The target is 16S rRNA aminocarboxypropyltransferase from the Asgard group, and the sequence shown may be just one of its domains. The binder is a minibinder of 69 residues. Nothing here has been made or tested in a laboratory: every structure, and every effect on binding, is a computed prediction.

Target sequence: MKESHSKQIPVYISNFKTCKPKICTAVRVLKFKKAKPITVGGIHSKFIVLTPFAEYALSPADKEMAVKNGLVGVDCSWNDIAGGRKALDKGTGRALPFLIAANPNNYGTPSKLSTLEALGAALYILGSEKQCLEILSLVSWGEEFFKINENYLKTYSKGKDSSEVIEIQKKIMDKLYSE

Starting binder: MDMFEILEEMLRIAKRGSPNIPRELQEFLDRSVEAHGGSARLRFVLENFYAYLAWEYGSPEVRRIFQRR

Predicted structure:
């Protein structure tokens, strides 16, 4: 199969609710044109959709689909299990593996990433370090996010598919709990 | 139980406020995965939710595991 003619992964944000500007990184990503808005109805089956409740981990195997169709950030927080269930009805759902937040509201918290952090991490795992760093540069704490997670992200990027990314996470978690 | 029912139960366990929350959550997670044939995909989702819940409702000692200090 020929490589895509696109240089970059198309990035979208689906925002179901109004975000407060100071705490909503999705607004900042949209403002600086690093993503486009998309309605839930506009998300077709081949978009890669980031959701914490997907049973498939995002992996490098998703790169071609993401380049061809797009990557969607969805505000599906851990405190809305029912909403997260409904979000899985659209697109091709993928969950980020274990990572640590650097945003001011959740510094050091496992798996509670801002939209900006989630998109940056996803772009890195999908093979676009350039887009990752461009998005992270939009906030002062973006460099810290990358520094905290760089080794995790590099290791996840070596997983050829979801199963391997899941196994990488398992090894990381086993080590964390044994200490 | 399906995955979402398992997630709801984990949340209920976490909200009890017991000092044994991390252990109770881990035990329920392990039983749930075993009941689903040892599914690695199910464990993946539940482990990430466990990390969140242990942070939000766990003791300072549990939180330090994830902060690396």
């Amino acid at each position: 199969m020929k490589e895509s003619h696109s240089k970059q992964i198309p990035v979208y944000i689906s925002n179901f609710k109004t975000c407060k500007p100071k705490i909503c990184t999705a607004v900042r990503v949209l403002k600086f044109k690093k993503a486009k808005p998309i309605t839930v109805g506009g998300i077709h089956s081949k978009f890669i959709v980031l959701t914490p409740f997907a049973e498939y981990a995002l992996s490098p195997a998703d790169k071609e689909m993401a380049v061809k169709n797009g990557l969607v950030g969805v505000d599906c927080s851990w405190n809305d299990i029912a909403g997260g269930r409904k979000a899985l009805d659209k697109g091709t759902g993928r969950a980020l593996p274990f990572l640590i937040a650097a945003n001011p509201n959740n510094y050091g918290t496992p798996s509670k990433l801002s939209t900006l952090e989630a998109l940056g991490a996803a772009l890195y795992i999908l093979g676009s370090e350039k887009q990752c760093l461009e998005i992270l540069s939009l906030v002062s704490w973006g460099e810290e996010f990358f520094k905290i997670n760089e080794n995790y992200l590099k290791t996840y990027s070596k997983g050829k598919d979801s199963s391997e990314v899941i196994e990488i996470q398992k090894k990381i978690m086993d080590k964390l709990y044994s200490e | 139980m399906d995955m979402f029912e398992i997630l709801e139960e984990m949340l209920r366990i976490a909200k009890r406020g017991s000092p044994n929350i991390p252990r109770e959550l881990q035990e329920f997670l392990d039983r749930s995965v075993e009941a689903h044939g040892g599914s690695a995909r199910l464990r993946f989702v539940l482990e990430n939710f466990y990390a969140y819940l242990a942070w939000e409702y766990g003791s300072p000692e549990v939180r330090r595991i994830f902060q690396r200090r």

In the starting model, three of the binder's helices carry the contacts. On helix 1, Phe4 and Leu7 lie against the target's Phe53 and Ile81, while Asp2, in the loop just before, pairs with the target's Arg85. On helix 3, Phe44 reaches the target's Ala57, Ala95, Pro97, Ile166 and Gln169, Phe49 meets Trp78 and Ile81, and Trp55 sits by Gly108, Thr109 and Pro110. On helix 4, Ile65 and Phe66 meet the target's Tyr177. The surface is mostly greasy and aromatic, with charges near one edge.

Each step below changes the parent, meaning the best design so far. Try to answer before reading the prediction.

### Step 1: Phe44, Tyr50, Trp55 and Ile65

Four swaps arrive together: Phe44 to Gln, Tyr50 to Leu, Trp55 to His and Ile65 to Tyr. In the parent, Phe44 fills the contacts described above, Tyr50 touches the target's Tyr177, Trp55 also hydrogen-bonds to Thr109, and Ile65 rests on Leu176 and Tyr177. Real talk: is this set bad news for binding?

Prediction: Yes, binding suffers badly, and the parent stays. The model gives no trustworthy placement for the variant, so its new contacts can't be read. Losing two large aromatics at once may well hurt, but no single swap can be blamed.

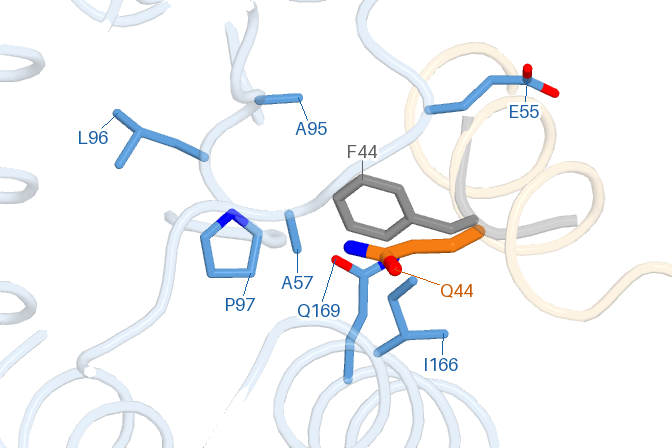
The binder's Phe44 to Gln swap, laid onto the earlier design's pose, with the old side chain gray, the new one orange and target residues blue, including Ala57, Pro97, Ile166 and Gln169. Only one of the repeated predictions is pictured each time, with dashes for its possible hydrogen bonds; only those that persist from model to model count as bonds in the text.

### Step 2: Met3

Met3, at the start of helix 1, lies against the target's Phe53 and Glu55. The swap is Met3 to Lys. A colleague thinks this variant binds more poorly than the parent. Is that true?

Prediction: No, it binds more strongly, and Lys3 joins the parent. Lys3 forms a salt bridge with the target's Glu55 and hydrogen-bonds to the backbone of Phe53. Elsewhere, the binder's Arg41 gains a hydrogen bond to Tyr56. The likely reason is charge: a positive side chain suits a spot beside an acid better than a neutral one.

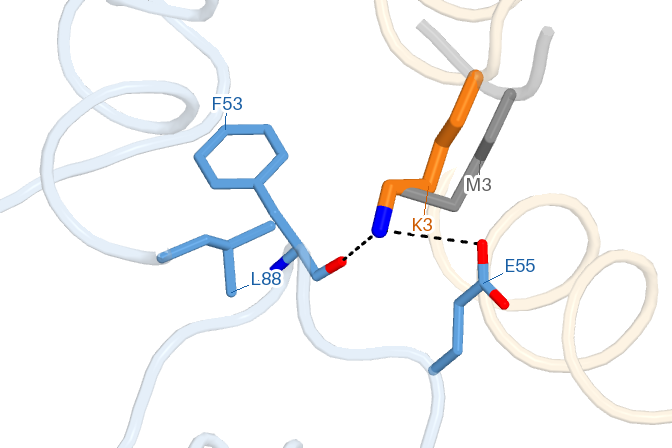
The binder's Met3 to Lys swap, near the target's Phe53, Glu55 and Leu88.

### Step 3: Ala40, Val45, Glu47 and Phe49

All four positions are on helix 3. The swaps are Ala40 to Leu, Val45 to Ile, Glu47 to Asn and Phe49 to Glu. Ala40 only grazes the target's Ile166, and Glu47 only grazes Gln169. Val45 touches Phe53 and Glu55, and Phe49 lies on Trp78. If the binder carried all four, would binding get stronger?

Prediction: No, it would weaken sharply instead, so the parent is unchanged. Again the variant has no reliable modelled placement. Putting a charge where Phe49 meets an aromatic ring is a plausible culprit, though the set can't prove it.

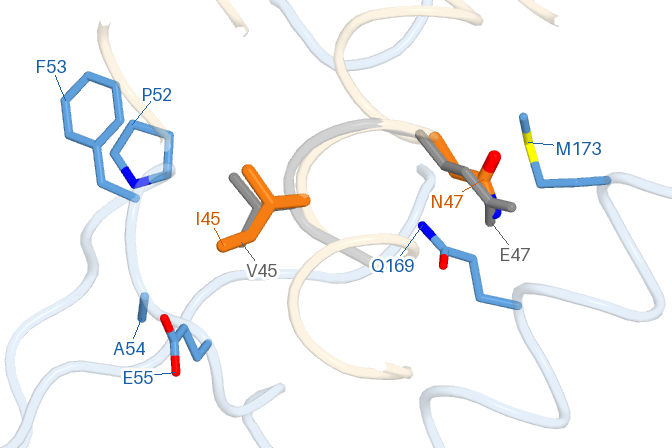
The binder's Val45 to Ile and Glu47 to Asn swaps, near the target's Phe53, Glu55, Gln169 and Met173.

### Step 4: Leu7

Leu7, on helix 1, nestles against the target's Phe53 and Trp78. The swap is Leu7 to Glu. Is it bad news for binding?

Prediction: Yes, binding suffers badly, and Leu7 stays. Glu7 does find a partner, a salt bridge with the target's Arg85, but Asp2 loses its own bridge to that same arginine. Lys3 also loses its bridge to Glu55, and Phe4 its contact with Phe53. Probably a charged side chain is a poor substitute for a greasy one between two aromatics.

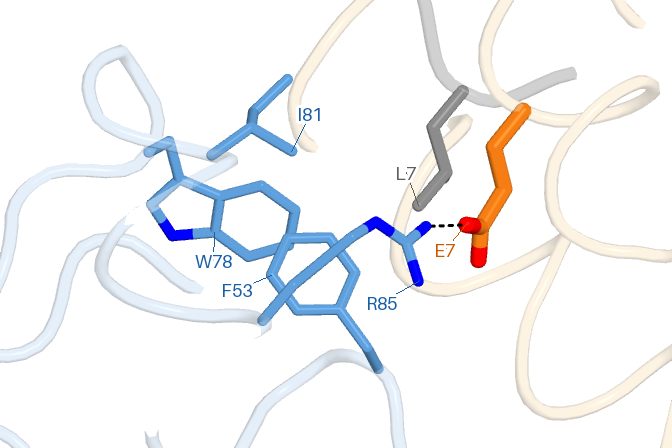
The binder's Leu7 to Glu swap, near the target's Phe53, Trp78, Ile81 and Arg85.

### Step 5: Phe4

Phe4, on helix 1, touches five target residues: Phe53, Ile81, Gly84, Arg85 and Leu88. The swap is Phe4 to His. The same colleague expects poorer binding than the parent's. Is that right?

Prediction: Yes, your colleague is right: binding weakens, and Phe4 stays. His4 merely brushes Phe53, and Asp2 loses its bridge to Arg85. New contacts appear elsewhere, including a salt bridge from the binder's Glu56 to Lys112, without rescuing the result. A smaller, more polar ring likely fills this greasy site less well.

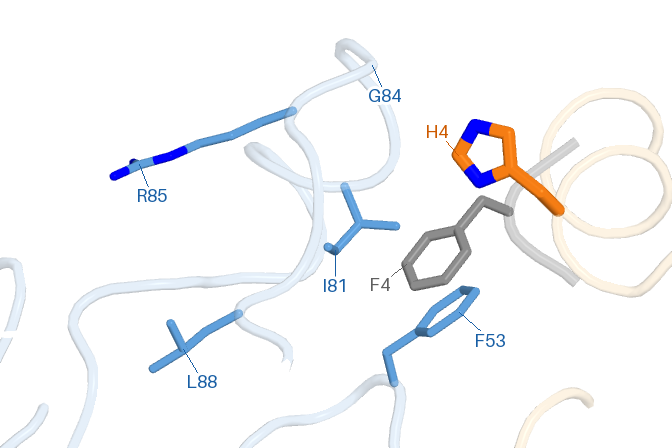
The binder's Phe4 to His swap, near the target's Phe53, Ile81, Gly84, Arg85 and Leu88.

### Step 6: Asp2, Phe4, Tyr52 and Phe66

The swaps are Asp2 to Ile, Phe4 to Leu, Tyr52 to Phe and Phe66 to Asn. Asp2 pairs with the target's Arg85, and Phe4 holds its five contacts. Tyr52, on helix 3, touches Trp78, Thr109 and Lys112. Phe66, on helix 4, touches Phe98, Pro110 and Tyr177. Would this set make binding stronger?

Prediction: No, it would weaken greatly, and the parent stands. No dependable placement emerges, so the contacts are silent. The set removes a charge partner and two aromatics, any of which could matter.

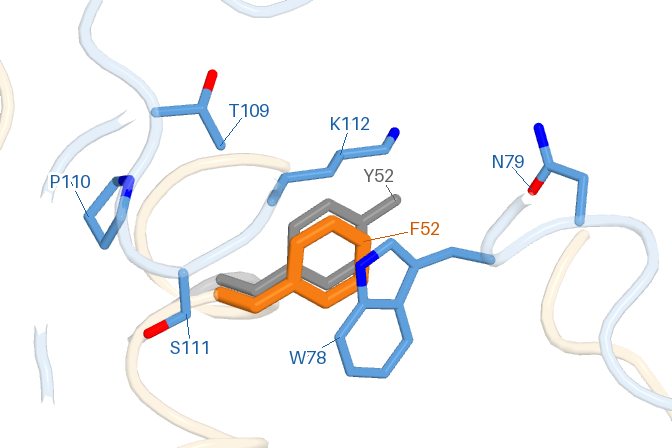
The binder's Tyr52 to Phe swap, near the target's Trp78, Thr109 and Lys112.

### Step 7: Leu11, Pro22, Ala54 and Val62

The swaps are Leu11 to Arg, Pro22 to Phe, Ala54 to Leu and Val62 to Thr, spread over the four helices. None of the old residues holds a steady contact with the target. Is the set bad news?

Prediction: No, good news: binding rises, and all four swaps join the parent. Arg11 now hydrogen-bonds to the backbone of the target's Trp78 and lies along Ile81, while Leu54 reaches Tyr177. Phe22 and Thr62 still touch nothing steadily. The gain plausibly comes from the new contacts at the rim, but the four can't be separated.

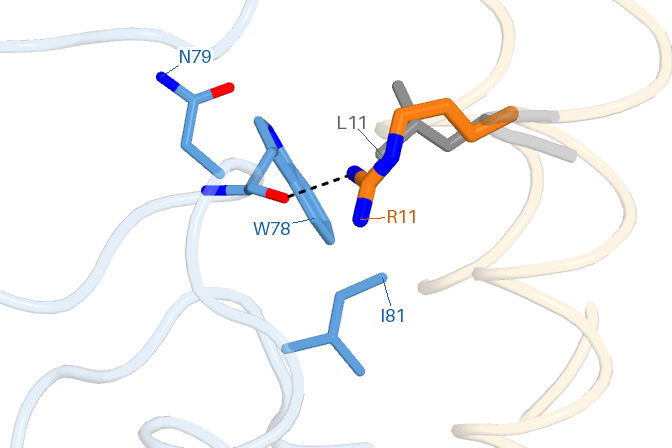
The binder's Leu11 to Arg swap, near the target's Trp78, Asn79 and Ile81.

### Step 8: Phe66

Phe66 still touches the target's Phe98, Pro110 and Tyr177. The swap is Phe66 to Trp. Does this variant bind more poorly than the parent, as the colleague claims?

Prediction: Yes, the claim holds: binding weakens, and Phe66 stays. Trp66 keeps Phe98 and Pro110 but loses Tyr177. Arg69 gains a contact with Leu176, and Glu56 a bridge to Lys112, yet neither compensates. Perhaps the larger ring system simply fits less well here.

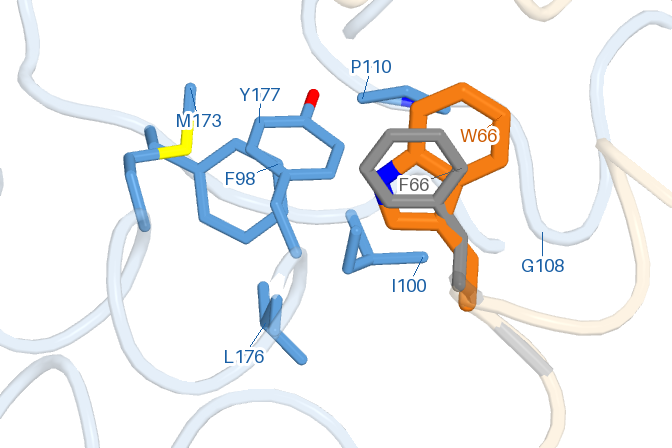
The binder's Phe66 to Trp swap, near the target's Phe98, Pro110, Leu176 and Tyr177.

### Step 9: Leu7 and Arg11

Both sit on helix 1. The swaps are Leu7 to Tyr and Arg11 to Ile. Leu7 touches the target's Phe53 and Trp78; Arg11 holds the backbone of Trp78 and lies on Ile81. With both swaps, would binding get stronger?

Prediction: No, it would weaken greatly, and the parent is kept. Tyr7 touches Phe53 and Ile81 but not Trp78, while Ile11 just skims Ile81 and can't replace the side-chain hydrogen bond. That lost bond may contribute, though the two swaps share the blame.

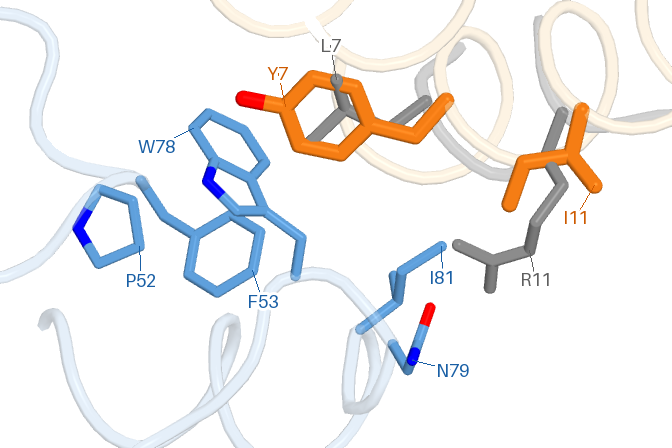
The binder's Leu7 to Tyr and Arg11 to Ile swaps, near the target's Phe53, Trp78, Asn79 and Ile81.

### Step 10: Ala40

Ala40, on helix 3, only grazes the target's Ile166. The swap is Ala40 to Leu, now on its own. Good news or bad?

Prediction: Neither; it's neutral news, and the parent keeps Ala40. Leu40 grazes Ile166 just as alanine does. The extra bulk apparently finds little to hold.

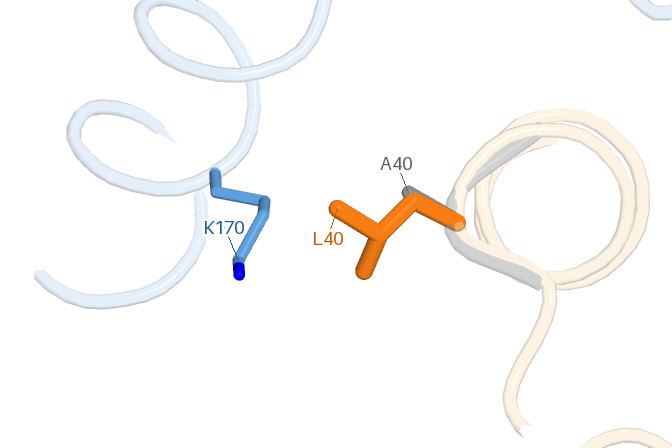
The binder's Ala40 to Leu swap, near the target's Lys170.

### Step 11: Val45

Val45, on helix 3, rests on the target's Glu55. The swap is Val45 to Glu. Is the colleague right to expect poorer binding?

Prediction: Yes, and by a wide margin, so Val45 stays. Glu45 touches Phe53 instead, and Lys3 loses its salt bridge with Glu55. A second negative charge near the target's acid is likely repelled by it.

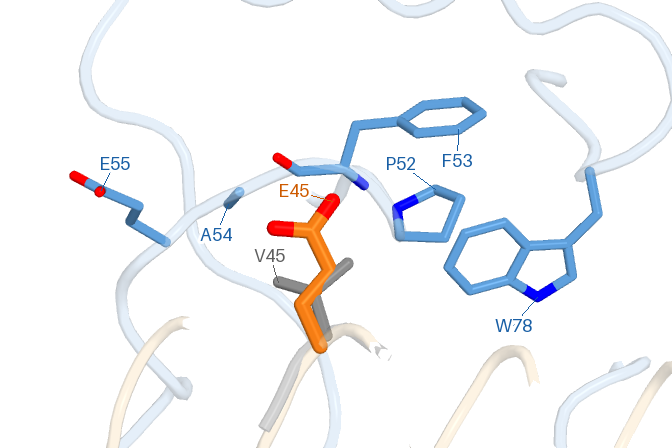
The binder's Val45 to Glu swap, near the target's Phe53, Glu55 and Trp78.

### Step 12: Phe49

Phe49, on helix 3, lies against the target's Trp78. The swap is Phe49 to Val. Would binding get stronger?

Prediction: No, it would weaken instead, and Phe49 stays. Val49 still meets Trp78, but Leu7 and Tyr52 both lose that tryptophan. The smaller side chain probably covers less of the aromatic surface.

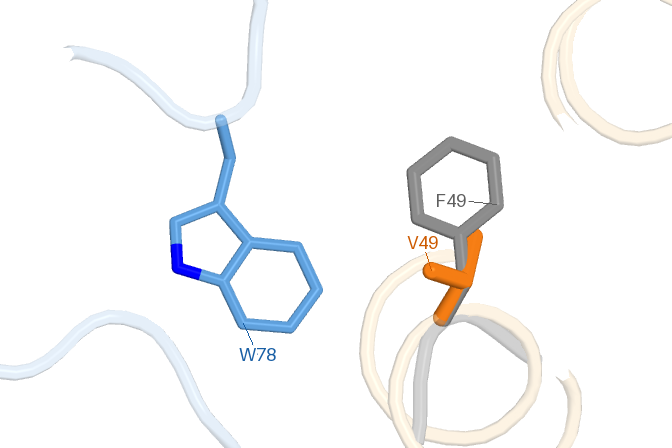
The binder's Phe49 to Val swap, near the target's Trp78.

### Step 13: Glu8 and Arg68

Glu8, on helix 1, touches the target's Ile81. Arg68, in the tail after helix 4, has no steady contact. The swaps are Glu8 to Leu and Arg68 to Lys. Is the pair bad news?

Prediction: No, it's neutral news, and the parent is unchanged. Leu8 keeps Ile81, and Lys68 still holds nothing steadily. The unchanged contacts agree with the flat result.

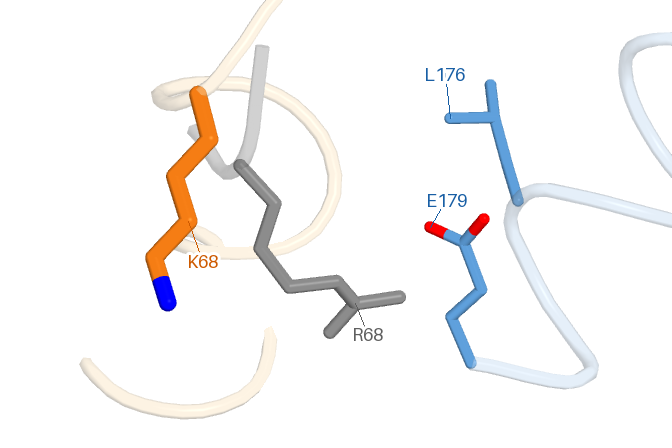
The binder's Arg68 to Lys swap, near the target's Leu176 and Glu179.

### Step 14: Phe4 and Ala51

The swaps are Phe4 to Tyr, on helix 1, and Ala51 to Leu, on helix 3. Phe4 has its five contacts; Ala51 touches the target's Phe98 and Pro110. Does the pair bind more poorly than the parent?

Prediction: Yes, binding weakens, and both old residues stay. Tyr4 loses Gly84 and Leu88. Leu51 gains Met173 and Tyr177 but loses Pro110, and the binder's Tyr50 loses Tyr177. Leucine's bulk may crowd its neighbor, but the pair leaves the cause open.

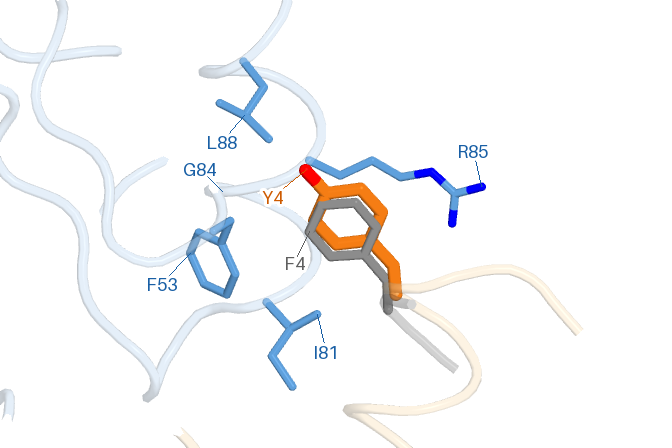
The binder's Phe4 to Tyr swap, near the target's Phe53, Ile81, Gly84, Arg85 and Leu88.

### Step 15: Lys3, Leu7, Glu9 and Trp55

The swaps are Lys3 to Met, Leu7 to Ala, Glu9 to Arg and Trp55 to Tyr. Lys3 bridges to the target's Glu55, Leu7 touches Phe53 and Trp78, Glu9 has no steady contact, and Trp55 meets Gly108, Thr109 and Pro110 with a hydrogen bond to Thr109. Would the set strengthen binding?

Prediction: No, it would weaken binding, and the parent stands. Met3 keeps only Phe53, and Ala7 just skims Trp78 and Ile81. Tyr55 holds its three neighbors but hydrogen-bonds to the backbone of Tyr107 instead. Lost charge pairing and lost greasy bulk both fit, with no way to apportion them.

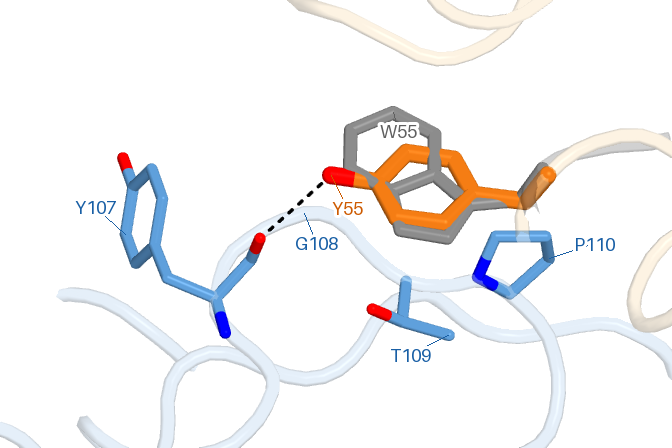
The binder's Trp55 to Tyr swap, near the target's Tyr107, Gly108, Thr109 and Pro110.

### Step 16: Asn48 and Tyr50

Both are on helix 3. Asn48 hydrogen-bonds to the target's Ser111, Gln169 and the backbone of Phe98; Tyr50 touches Tyr177. The swaps are Asn48 to Pro and Tyr50 to Met. Proline often disturbs a helix. Is the pair bad news?

Prediction: No, good news: binding rises, and both swaps join the parent. Pro48 lies on Trp78, Phe98 and Gln169, and its backbone hydrogen-bonds to Ser111. Met50 keeps Tyr177, which Phe22 now touches too. Greasy contact may repay the lost side-chain hydrogen bonds, but the swaps aren't separated.

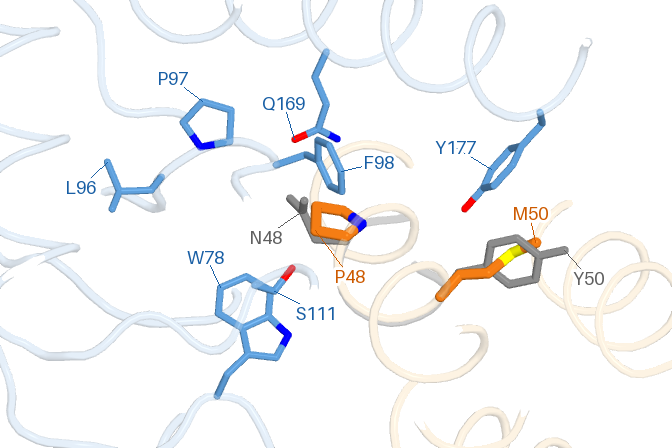
The binder's Asn48 to Pro and Tyr50 to Met swaps, near the target's Trp78, Phe98, Ser111, Gln169 and Tyr177.

### The best design

The parent after step 16 is the best overall, with binding predicted to be far stronger than the start's. It carries Lys3, Arg11, Phe22, Pro48, Met50, Leu54 and Thr62.

Final binder: MDKFEILEEMRRIAKRGSPNIFRELQEFLDRSVEAHGGSARLRFVLEPFMAYLLWEYGSPETRRIFQRR

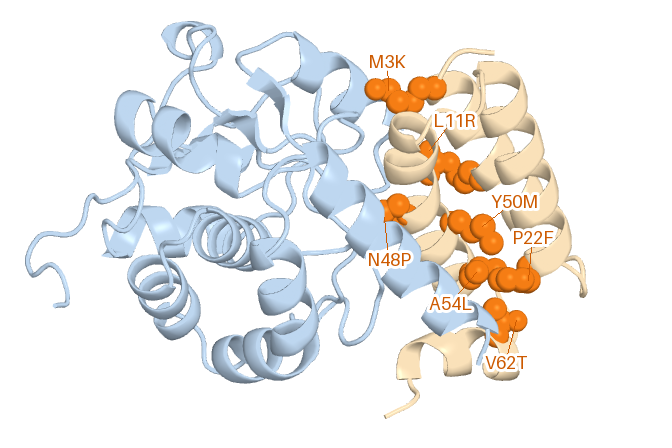
The whole final complex, with the target pale blue, the binder pale orange and the side chains that differ from the start shown as orange spheres.

### What this target wants from a binder

The predictions favor a greasy, well-fitted core. Position 4 wants phenylalanine: histidine alone weakens binding, and tyrosine and leucine fare no better in sets. Position 7 favors leucine, with glutamate clearly poor and tyrosine and alanine losing only in company. Position 49 wants phenylalanine over valine, and position 66 phenylalanine over tryptophan. Phe44 and Trp55 look important, but they are only ever changed within sets.

Charge should match its surroundings. Lys3 suits the target's Glu55, while glutamate at 45, close to that acid, is strongly disfavored. Asp2 faces Arg85 sensibly, though its role is never isolated. Arg11 seems useful at the rim, again without a test of its own.

Proline at 48 with methionine at 50 is favored as a pair, which is no general license for proline in helices. Positions 8 and 40 appear tolerant, at least of leucine. What to avoid is charge buried among the aromatics, and swaps that shrink or overfill a side chain that already fits.